# Designing a minibinder against a Parvularcula aldolase/epimerase domain

How can a small helical protein grip a surface that mixes flexible, charged side chains with exposed backbone and a few nonpolar groups? Every polar atom it covers gives up water and needs a new partner. This was the problem posed by an arginine-rich site on the dihydroneopterin aldolase/epimerase domain-containing protein of Parvularcula. All structures and binding effects described here were computed, not measured.

Target sequence: MIILPPLSQGTYAVFAEDLRLEMRLGVYPEERSPQPVRIDTVVIARRLGRGDGIEDVIDYNHLRDDALNLAEERHFGLQETFCETLIARLRMRPGVLGVIVETRKLTAFADIAAIGCHMERIDPDALAR

Starting binder, 63 residues: RTFSEFFDYFGGYNEEAKEILLEVSDYLNASKDFKAQKALYEAFENGDEEALEKFYEAYLEAQ

Predicted starting complex, target first:
């Protein structure tokens, strides 16, 4: 579970927890075939408008769809590169001030539950002073 | 060097292009020009190199 830093007034966070997919990820020959990966994502944003419609906030479907699309787009050698790329794409969505991404390889070692990467890129304006 | 050249240099997708896109996007976000920010993302999503180049040129002129 991703833990949020104290956020500035006028921001909010949406999240997609425990997205499970099969993807090509890693530098070893056996990783050329898809493996089970868990992705957790948090987006910190400001409102786009004051109404009560989807156009007034970030569409939370982006958290799932951008991750799935990126995973299908190419083979990433490093979890770090995947996280950085997903973060950049989500940060480009209107109103987004910060993104936190965690990935976990679930089957890399039989005796380790997961080998993962946590990355975040958060505009200082999103953080409490 | 044009924005199209950044996209083609490493087969259309590289760290340099990513940082430039984010730089332009952050500028639009700070300006609260959310319509332009959405249009930038759509141009990127569609591979519309001409539109991306226009966004970058406008950004550079605003600096």
């Amino acid at each position: 579970m991703i833990i949020l830093p104290p956020l500035s007034q006028g921001t909010y966070a949406v999240f997609a927890e425990d997205l499970r997919l099969e993807m090509r990820l890693g530098v070893y020959p056996e990783e050329r075939s898809p493996q089970p990966v868990r992705i957790d994502t948090v987006v910190i944003a400001r409102r786009l408008g004051r109404g009560d419609g989807i156009e007034d906030v970030i569409d939370y479907n982006h958290l799932r769809d951008d991750a799935l699309n990126l995973a299908e787009e190419r083979h990433f050698g490093l979890q770090e590169t995947f996280c950085e790329t997903l973060i950049a794409r989500l940060r480009m969505r209107p109103g987004v001030l910060g993104v936190i991404v965690e990935t976990r390889k679930l089957t890399a070692f039989a005796d380790i539950a997961a080998i993962g990467c946590h990355m975040e890129r958060i505009d200082p304006d999103a953080l409490a002073r | 060097r044009t924005f199209s050249e950044f996209f083609d240099y490493f087969g259309g997708y590289n760290e340099e292009a990513k940082e430039i896109l984010l730089e332009v996007s952050d500028y639009l976000n700070a300006s609260k020009d959310f319509k332009a920010q959405k249009a930038l993302y759509e141009a990127f999503e569609n591979g519309d190199e001409e539109a991306l180049e226009k966004f970058y040129e406008a950004y550079l002129e605003a600096q």

The binder laid its second and third helices against a target helix ending at M92, the following loop from R93 to V96, and a neighboring loop carrying R46 and L48. Each variant was made from, and compared with, the best design so far, called the parent. Substitutions always refer to the binder.

## 1. N29E/F34W/F44E

In helix 2, N29 hydrogen-bonded to target R46 and the V96 backbone. In helix 3, F34 lay against target R46, L48 and G95, and F44 against R89 and M92.

Together the substitutions were predicted to be harmful, and the starting design remained the parent. No reliable binding arrangement emerged. Placing a charge against nonpolar M92 may have been costly, but the three effects could not be separated.

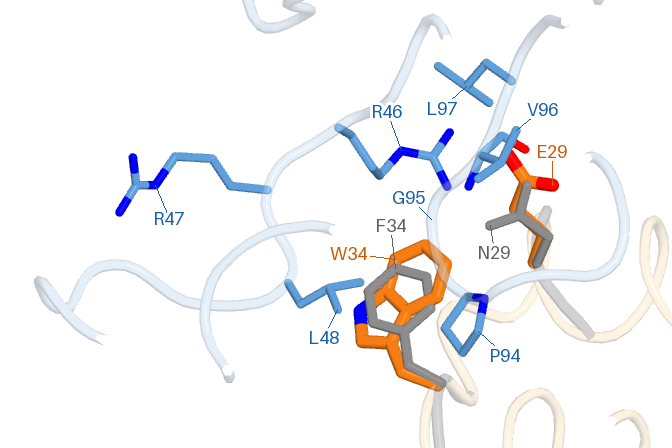
N29E and F34W overlaid on the parent's pose near target R46, L48 and G95, with old side chains gray, new ones orange and target residues blue. Dashes in these pictures mark polar contacts in a single prediction; a bond that most other predictions lack is treated as absent in the text.

## 2. S25K/S31E/F44W

S25, in helix 2, touched target M92 and hydrogen-bonded to its backbone. S31 had no lasting partner, and F44 covered target R89 and M92.

This variant was predicted to boost binding greatly and became the parent. K25 hydrogen-bonded to the backbone of target R91, R93 and V96 while resting against M92. Carbonyls at a helix's end lack their usual partners, so a lysine ammonium group plausibly suited this spot. W44 kept the phenylalanine's contacts and E31 made none, though no substitution was tested separately.

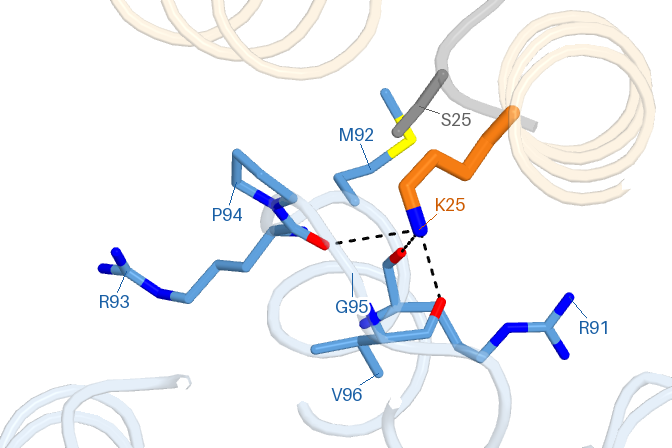
S25K beside target R91, M92, R93 and V96.

## 3. L21V/K25F/Y41W

All three original residues touched target M92. K25 also bonded to the target backbone, while Y41, in helix 3, lay along R93 and P94 and hydrogen-bonded to R93.

The combination was computed to be strongly unfavorable, with no dependable docking, and was dropped. Phenylalanine cannot donate lysine's hydrogen bonds, and the other substitutions probably altered the fit around M92.

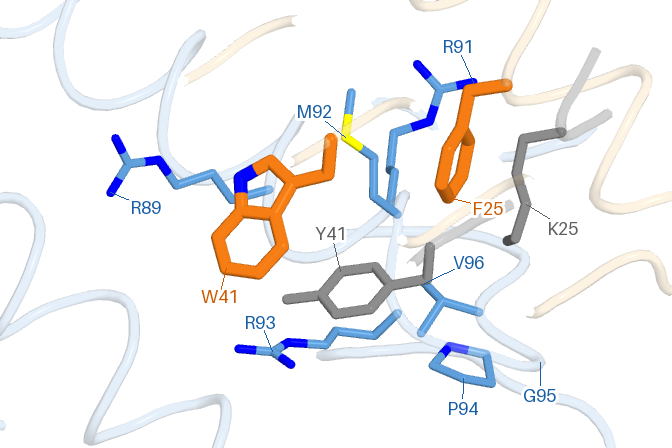
K25F and Y41W around target R91, M92, R93 and P94.

## 4. N29Q/Q37N/K38Q

N29 and Q37 hydrogen-bonded to the target backbone at V96 and G95, respectively. Q37 also leaned on target P94, which K38 only grazed.

By the model, this variant was far less likely to bind, and it could not be placed with confidence. The parent stayed. Exchanging asparagine and glutamine preserves the amide but changes its reach, which may matter when the partner is relatively fixed backbone.

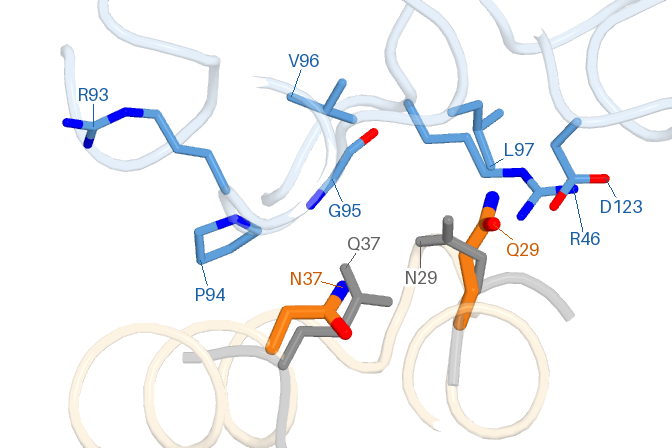
N29Q and Q37N overlaid on the parent's pose near target P94, G95 and V96.

## 5. K18I/F34V

K18, in helix 2, brushed target T85 and A88. F34 spread across target R46, L48 and G95.

The pair was predicted to be beneficial and was carried forward. I18 touched A88 lightly, V34 contacted only L48, and binder L22 now reached target M92. Smaller nonpolar side chains may have let the helices settle closer, although the contacts did not clearly explain the gain.

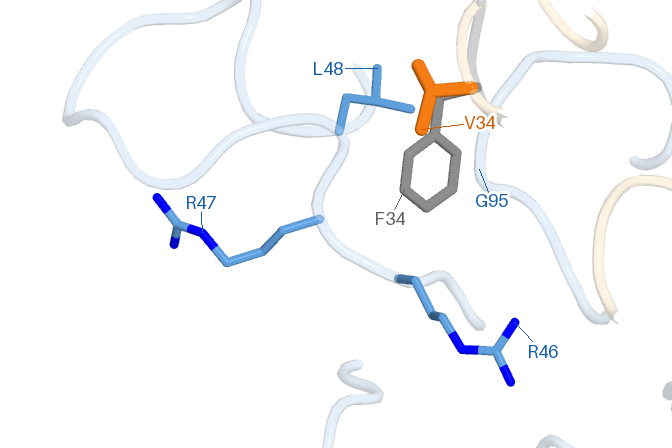
F34V near target R46, L48 and G95.

## 6. Y13F/Q37N

Y13, in a binder loop, rested on target T85. Q37 lay against target P94 and hydrogen-bonded to the G95 backbone.

These substitutions were predicted to diminish binding sharply and were discarded. F13 had no steady partner, while N37 only skimmed P94 and G95, without the hydrogen bond. Binder K25 also lost its packing against target M92. Asparagine was probably too short, consistent with variant 4, though neither variant isolated it.

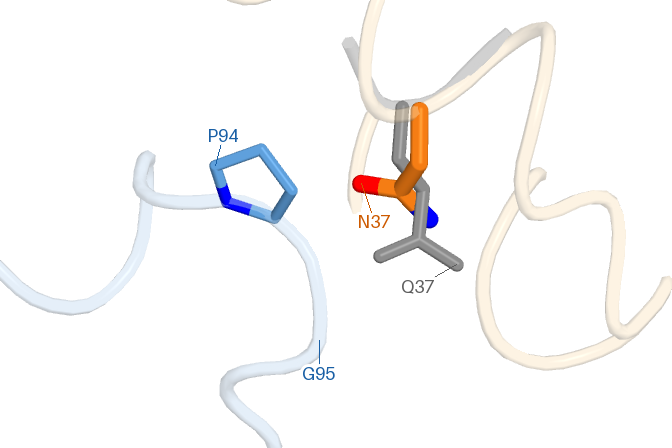
Q37N beside target P94 and G95.

## 7. Y13Q

Here the loop tyrosine that touched target T85 was replaced alone.

Glutamine was predicted to be helpful and entered the parent. Q13 made slight contact with target R89, and binder I18 sat more firmly against target A88. A flexible polar residue may have suited this edge better than an aromatic ring.

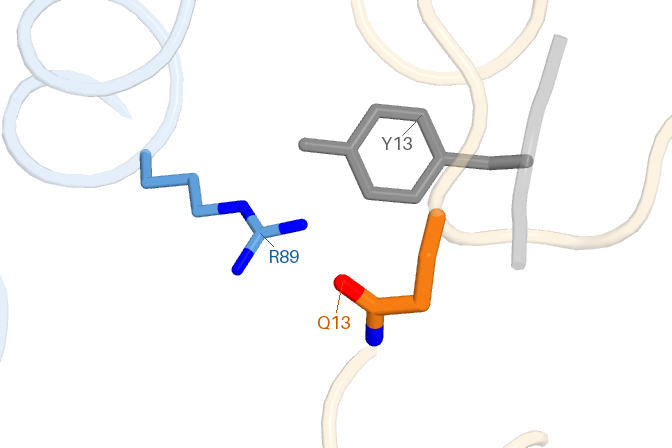
Y13Q near target R89, with the old binder overlaid on the new pose.

## 8. L21I/L22A/N29F

L21 touched target M92, and L22 spanned A88, R91 and M92. N29 bonded to target R46 and V96 and lay against L97.

The set was predicted to be severely deleterious and was not kept. No credible complex was obtained. Alanine likely left a gap against the target helix, while isoleucine's branching or phenylalanine's bulk may have added strain.

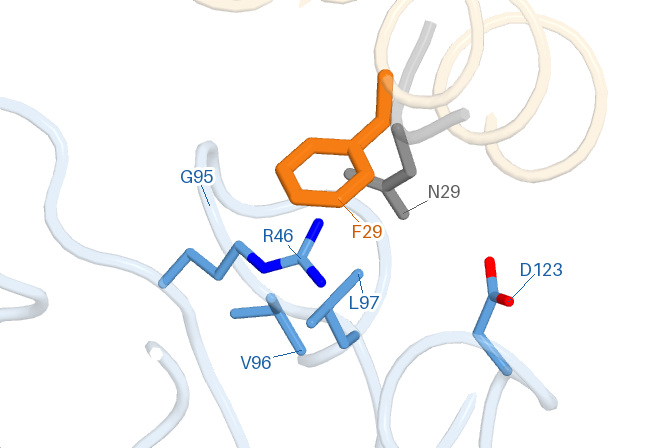
N29F near target R46, G95, V96 and L97.

## 9. L21V/D26K/Y41K

L21 and Y41 flanked target M92, with Y41 also engaging R93 and P94. D26, in helix 2, formed a salt bridge with target R91 but sat near the like-charged D123.

The model rated this variant much less likely to bind and gave it no trustworthy position, so the parent stood. Two added lysines facing an arginine-rich surface, along with reduced cover for M92, offered a plausible explanation.

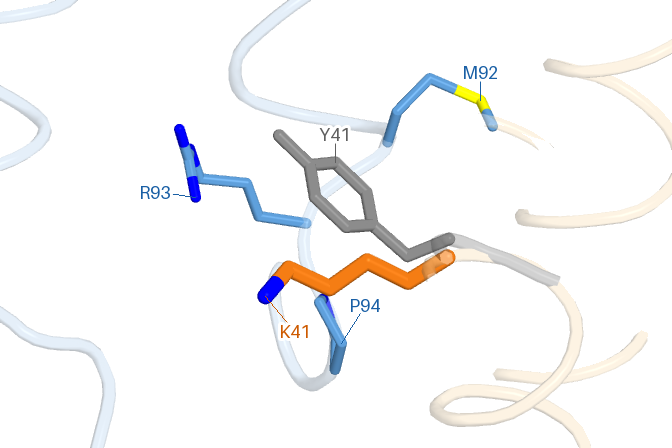
Y41K overlaid on the parent's pose near target M92, R93 and P94.

## 10. K25M

K25 touched target M92 and hydrogen-bonded to the backbone of R91, R93 and V96.

Methionine was computed to be highly unfavorable and was rejected. M25 kept the M92 contact but made none of the hydrogen bonds, and binder L40 lost touch with M92. Because methionine is similarly long and flexible, the comparison pointed to lysine's charged tip as the important feature.

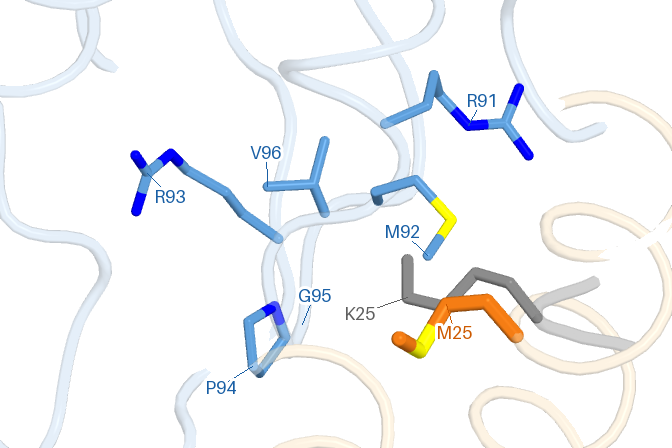
K25M beside target R91, M92, R93 and V96.

## 11. K35E

K35, in helix 3, had no persistent contact with the target.

The charge reversal was predicted to be neutral and was not adopted. E35 likewise found no partner, presumably because it faced solvent. A hydrogen bond appeared between binder E15 and target T85 without appreciable benefit.

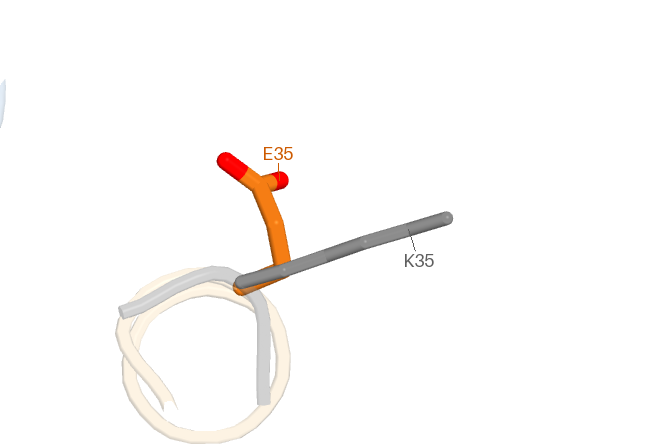
K35E, with no target residue close enough to be drawn.

## 12. K25M/N29L/A36G

K25 and N29 both hydrogen-bonded to the target backbone, sharing V96 as a partner. A36, in helix 3, made no steady target contact.

A large loss of binding was predicted, leaving the parent unchanged. M25 retained only its M92 contact. L29 lay against target G95 and L97 and kept its backbone bond to R46, but not the bond to V96. K25M alone could account for the loss, so little could be concluded about the other substitutions.

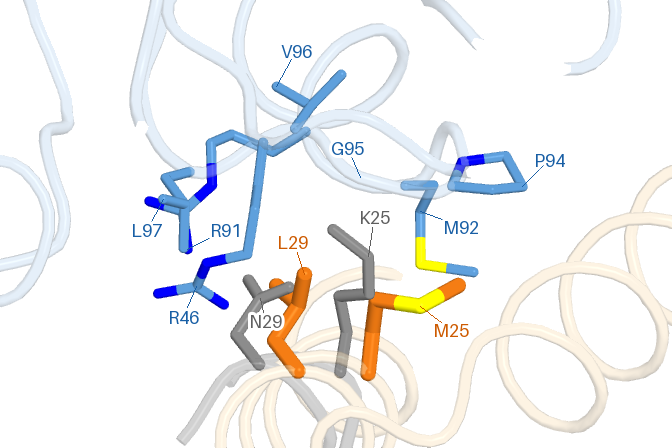
N29L and K25M near target R46, M92, G95, V96 and L97.

## 13. E42N

E42, in helix 3, had no regular target partner.

Asparagine was predicted to be harmless but no improvement, and the parent was retained. N42 also stayed clear of the target, which likely explained the tolerance. Binder I18 gained contacts with target R89 and M92 without changing the outcome.

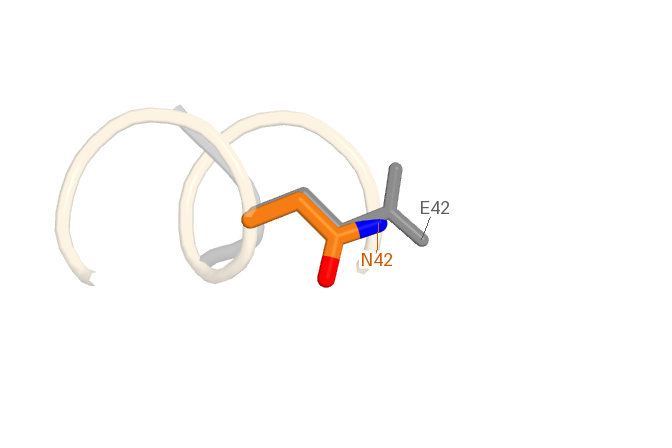
E42N, with no target residue within drawing range.

## 14. K54E

K54 sat in helix 4, outside the interface.

Predicted binding was essentially unchanged, and the substitution was left behind. E54 made no target contact either. As at position 35, reversing a charge away from the site seemed to matter little.

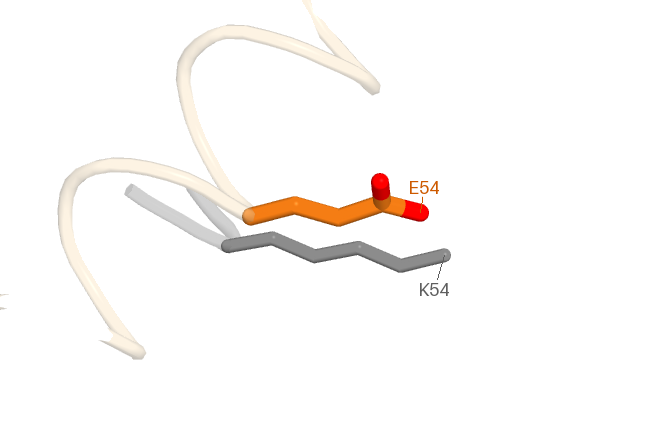
K54E, with no target residue near enough to show.

## 15. F6E/N29M

F6, in helix 1, did not engage the target. N29 touched target L97, bonded to the V96 backbone, and used its own backbone to bond to R46.

The pair was computed to be neutral and was not carried forward. E6 made no contact. M29 kept the R46 bond and lay against G95 and L97. The V96 bond therefore appeared replaceable, perhaps by nonpolar packing, so its loss was an unlikely sole cause of earlier setbacks involving position 29.

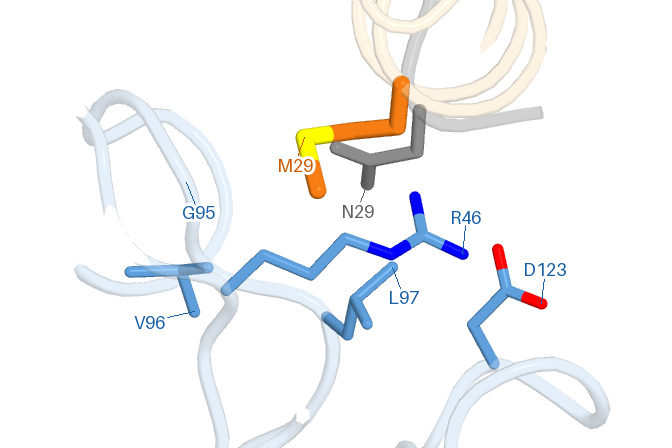
N29M near target R46, G95, V96 and L97.

## 16. E15L

E15, in helix 2, had no steady contact in the parent, although it had sat near the like-charged target E84 in the starting design.

Leucine was predicted to boost binding, and this variant became the parent. L15 rested against E84, binder I18 extended to target R89 and M92, and the Q13 backbone bonded to R89. A salt bridge from binder E19 to target R121 was lost. Leucine probably helped by covering glutamate's carbon chain without bringing another negative charge.

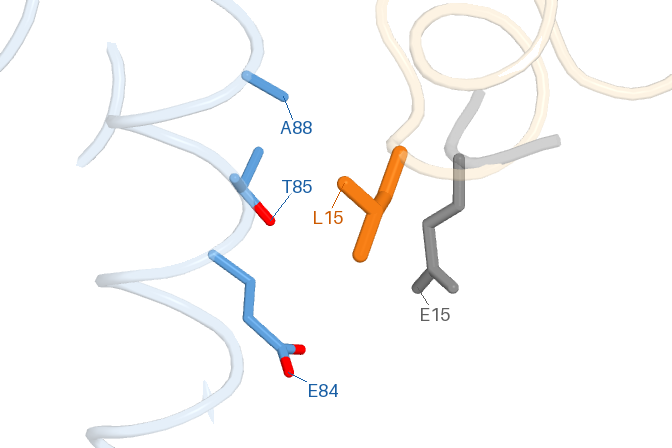
E15L beside target E84, T85 and A88.

## 17. L22F

L22 nestled against target A88, R91 and M92.

Phenylalanine was predicted to be very harmful and was set aside. F22 kept those partners and added target R121, but binder Q13 and I18 lost hold of R89, and N29 lost its bond to V96. The larger ring apparently shifted the helix. Together with variant 8, this suggested a space suited to leucine's size.

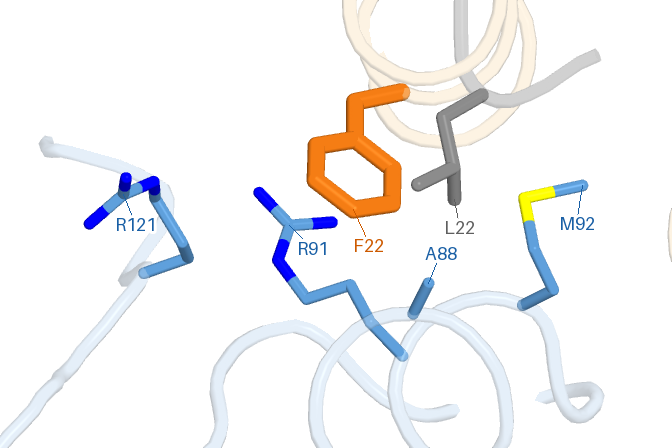
L22F among target A88, R91, M92 and R121.

## 18. Y41K

Y41 covered target M92, R93 and P94 and hydrogen-bonded to R93.

On its own, lysine was predicted to be strongly deleterious, and the parent was kept. No convincing bound structure was found. Losing the broad ring while placing a positive charge beside R93 was the likely cause, and this substitution could have sufficed to explain variant 9.

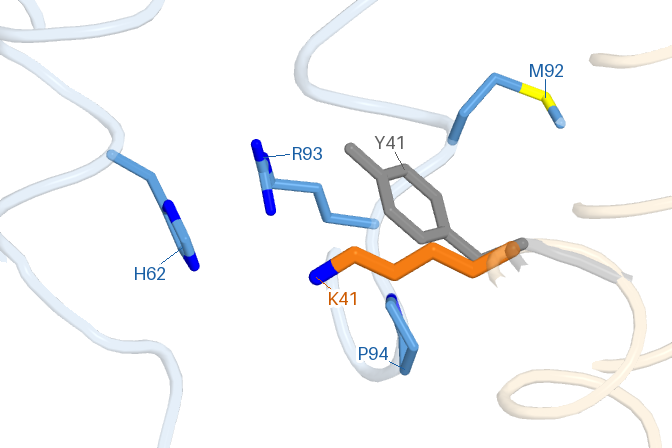
Y41K overlaid on the parent's pose near target M92, R93 and P94.

## The resulting design

The best design was variant 16, carrying Y13Q/E15L/K18I/S25K/S31E/F34V/F44W. It was predicted to bind far better than the starting design, with a confidently modelled interface.

Final sequence: RTFSEFFDYFGGQNLEAIEILLEVKDYLNAEKDVKAQKALYEAWENGDEEALEKFYEAYLEAQ

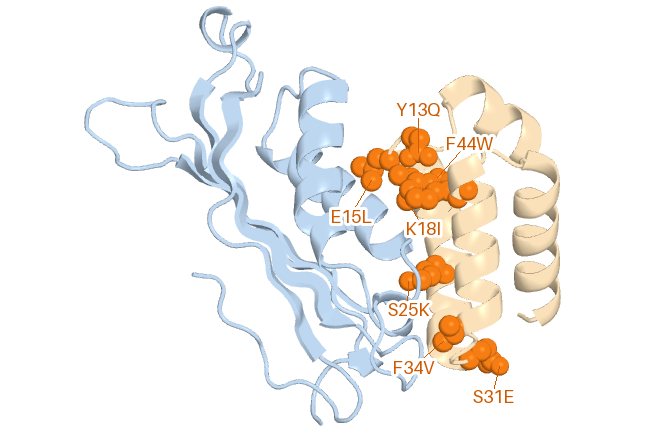
The whole final complex, with the target pale blue, the binder pale orange and side chains that differ from the start as orange spheres.

## What this target wants from a binder

The predictions favored surrounding target M92 with nonpolar surface, supplied by binder I18, L21, L22, L40, Y41 and W44, while satisfying the exposed backbone beside it. The clearest requirements were lysine at 25 for backbone hydrogen bonds, tyrosine at 41 against target R93 and P94, and leucine at 22. Glutamine at 37, reaching target G95, and the salt bridge from D26 to target R91 also seemed worth keeping, though neither was tested alone.

At the edges, the predictions favored glutamine at 13 and leucine at 15. Valine served at 34, position 29 accepted asparagine or methionine, and noncontacting positions 35, 42 and 54 tolerated charge changes. The changes to avoid were a nonpolar residue at 25, lysine at 41, an aromatic ring at 22 and, less certainly, a shorter amide at 37 or a β-branched residue at 21.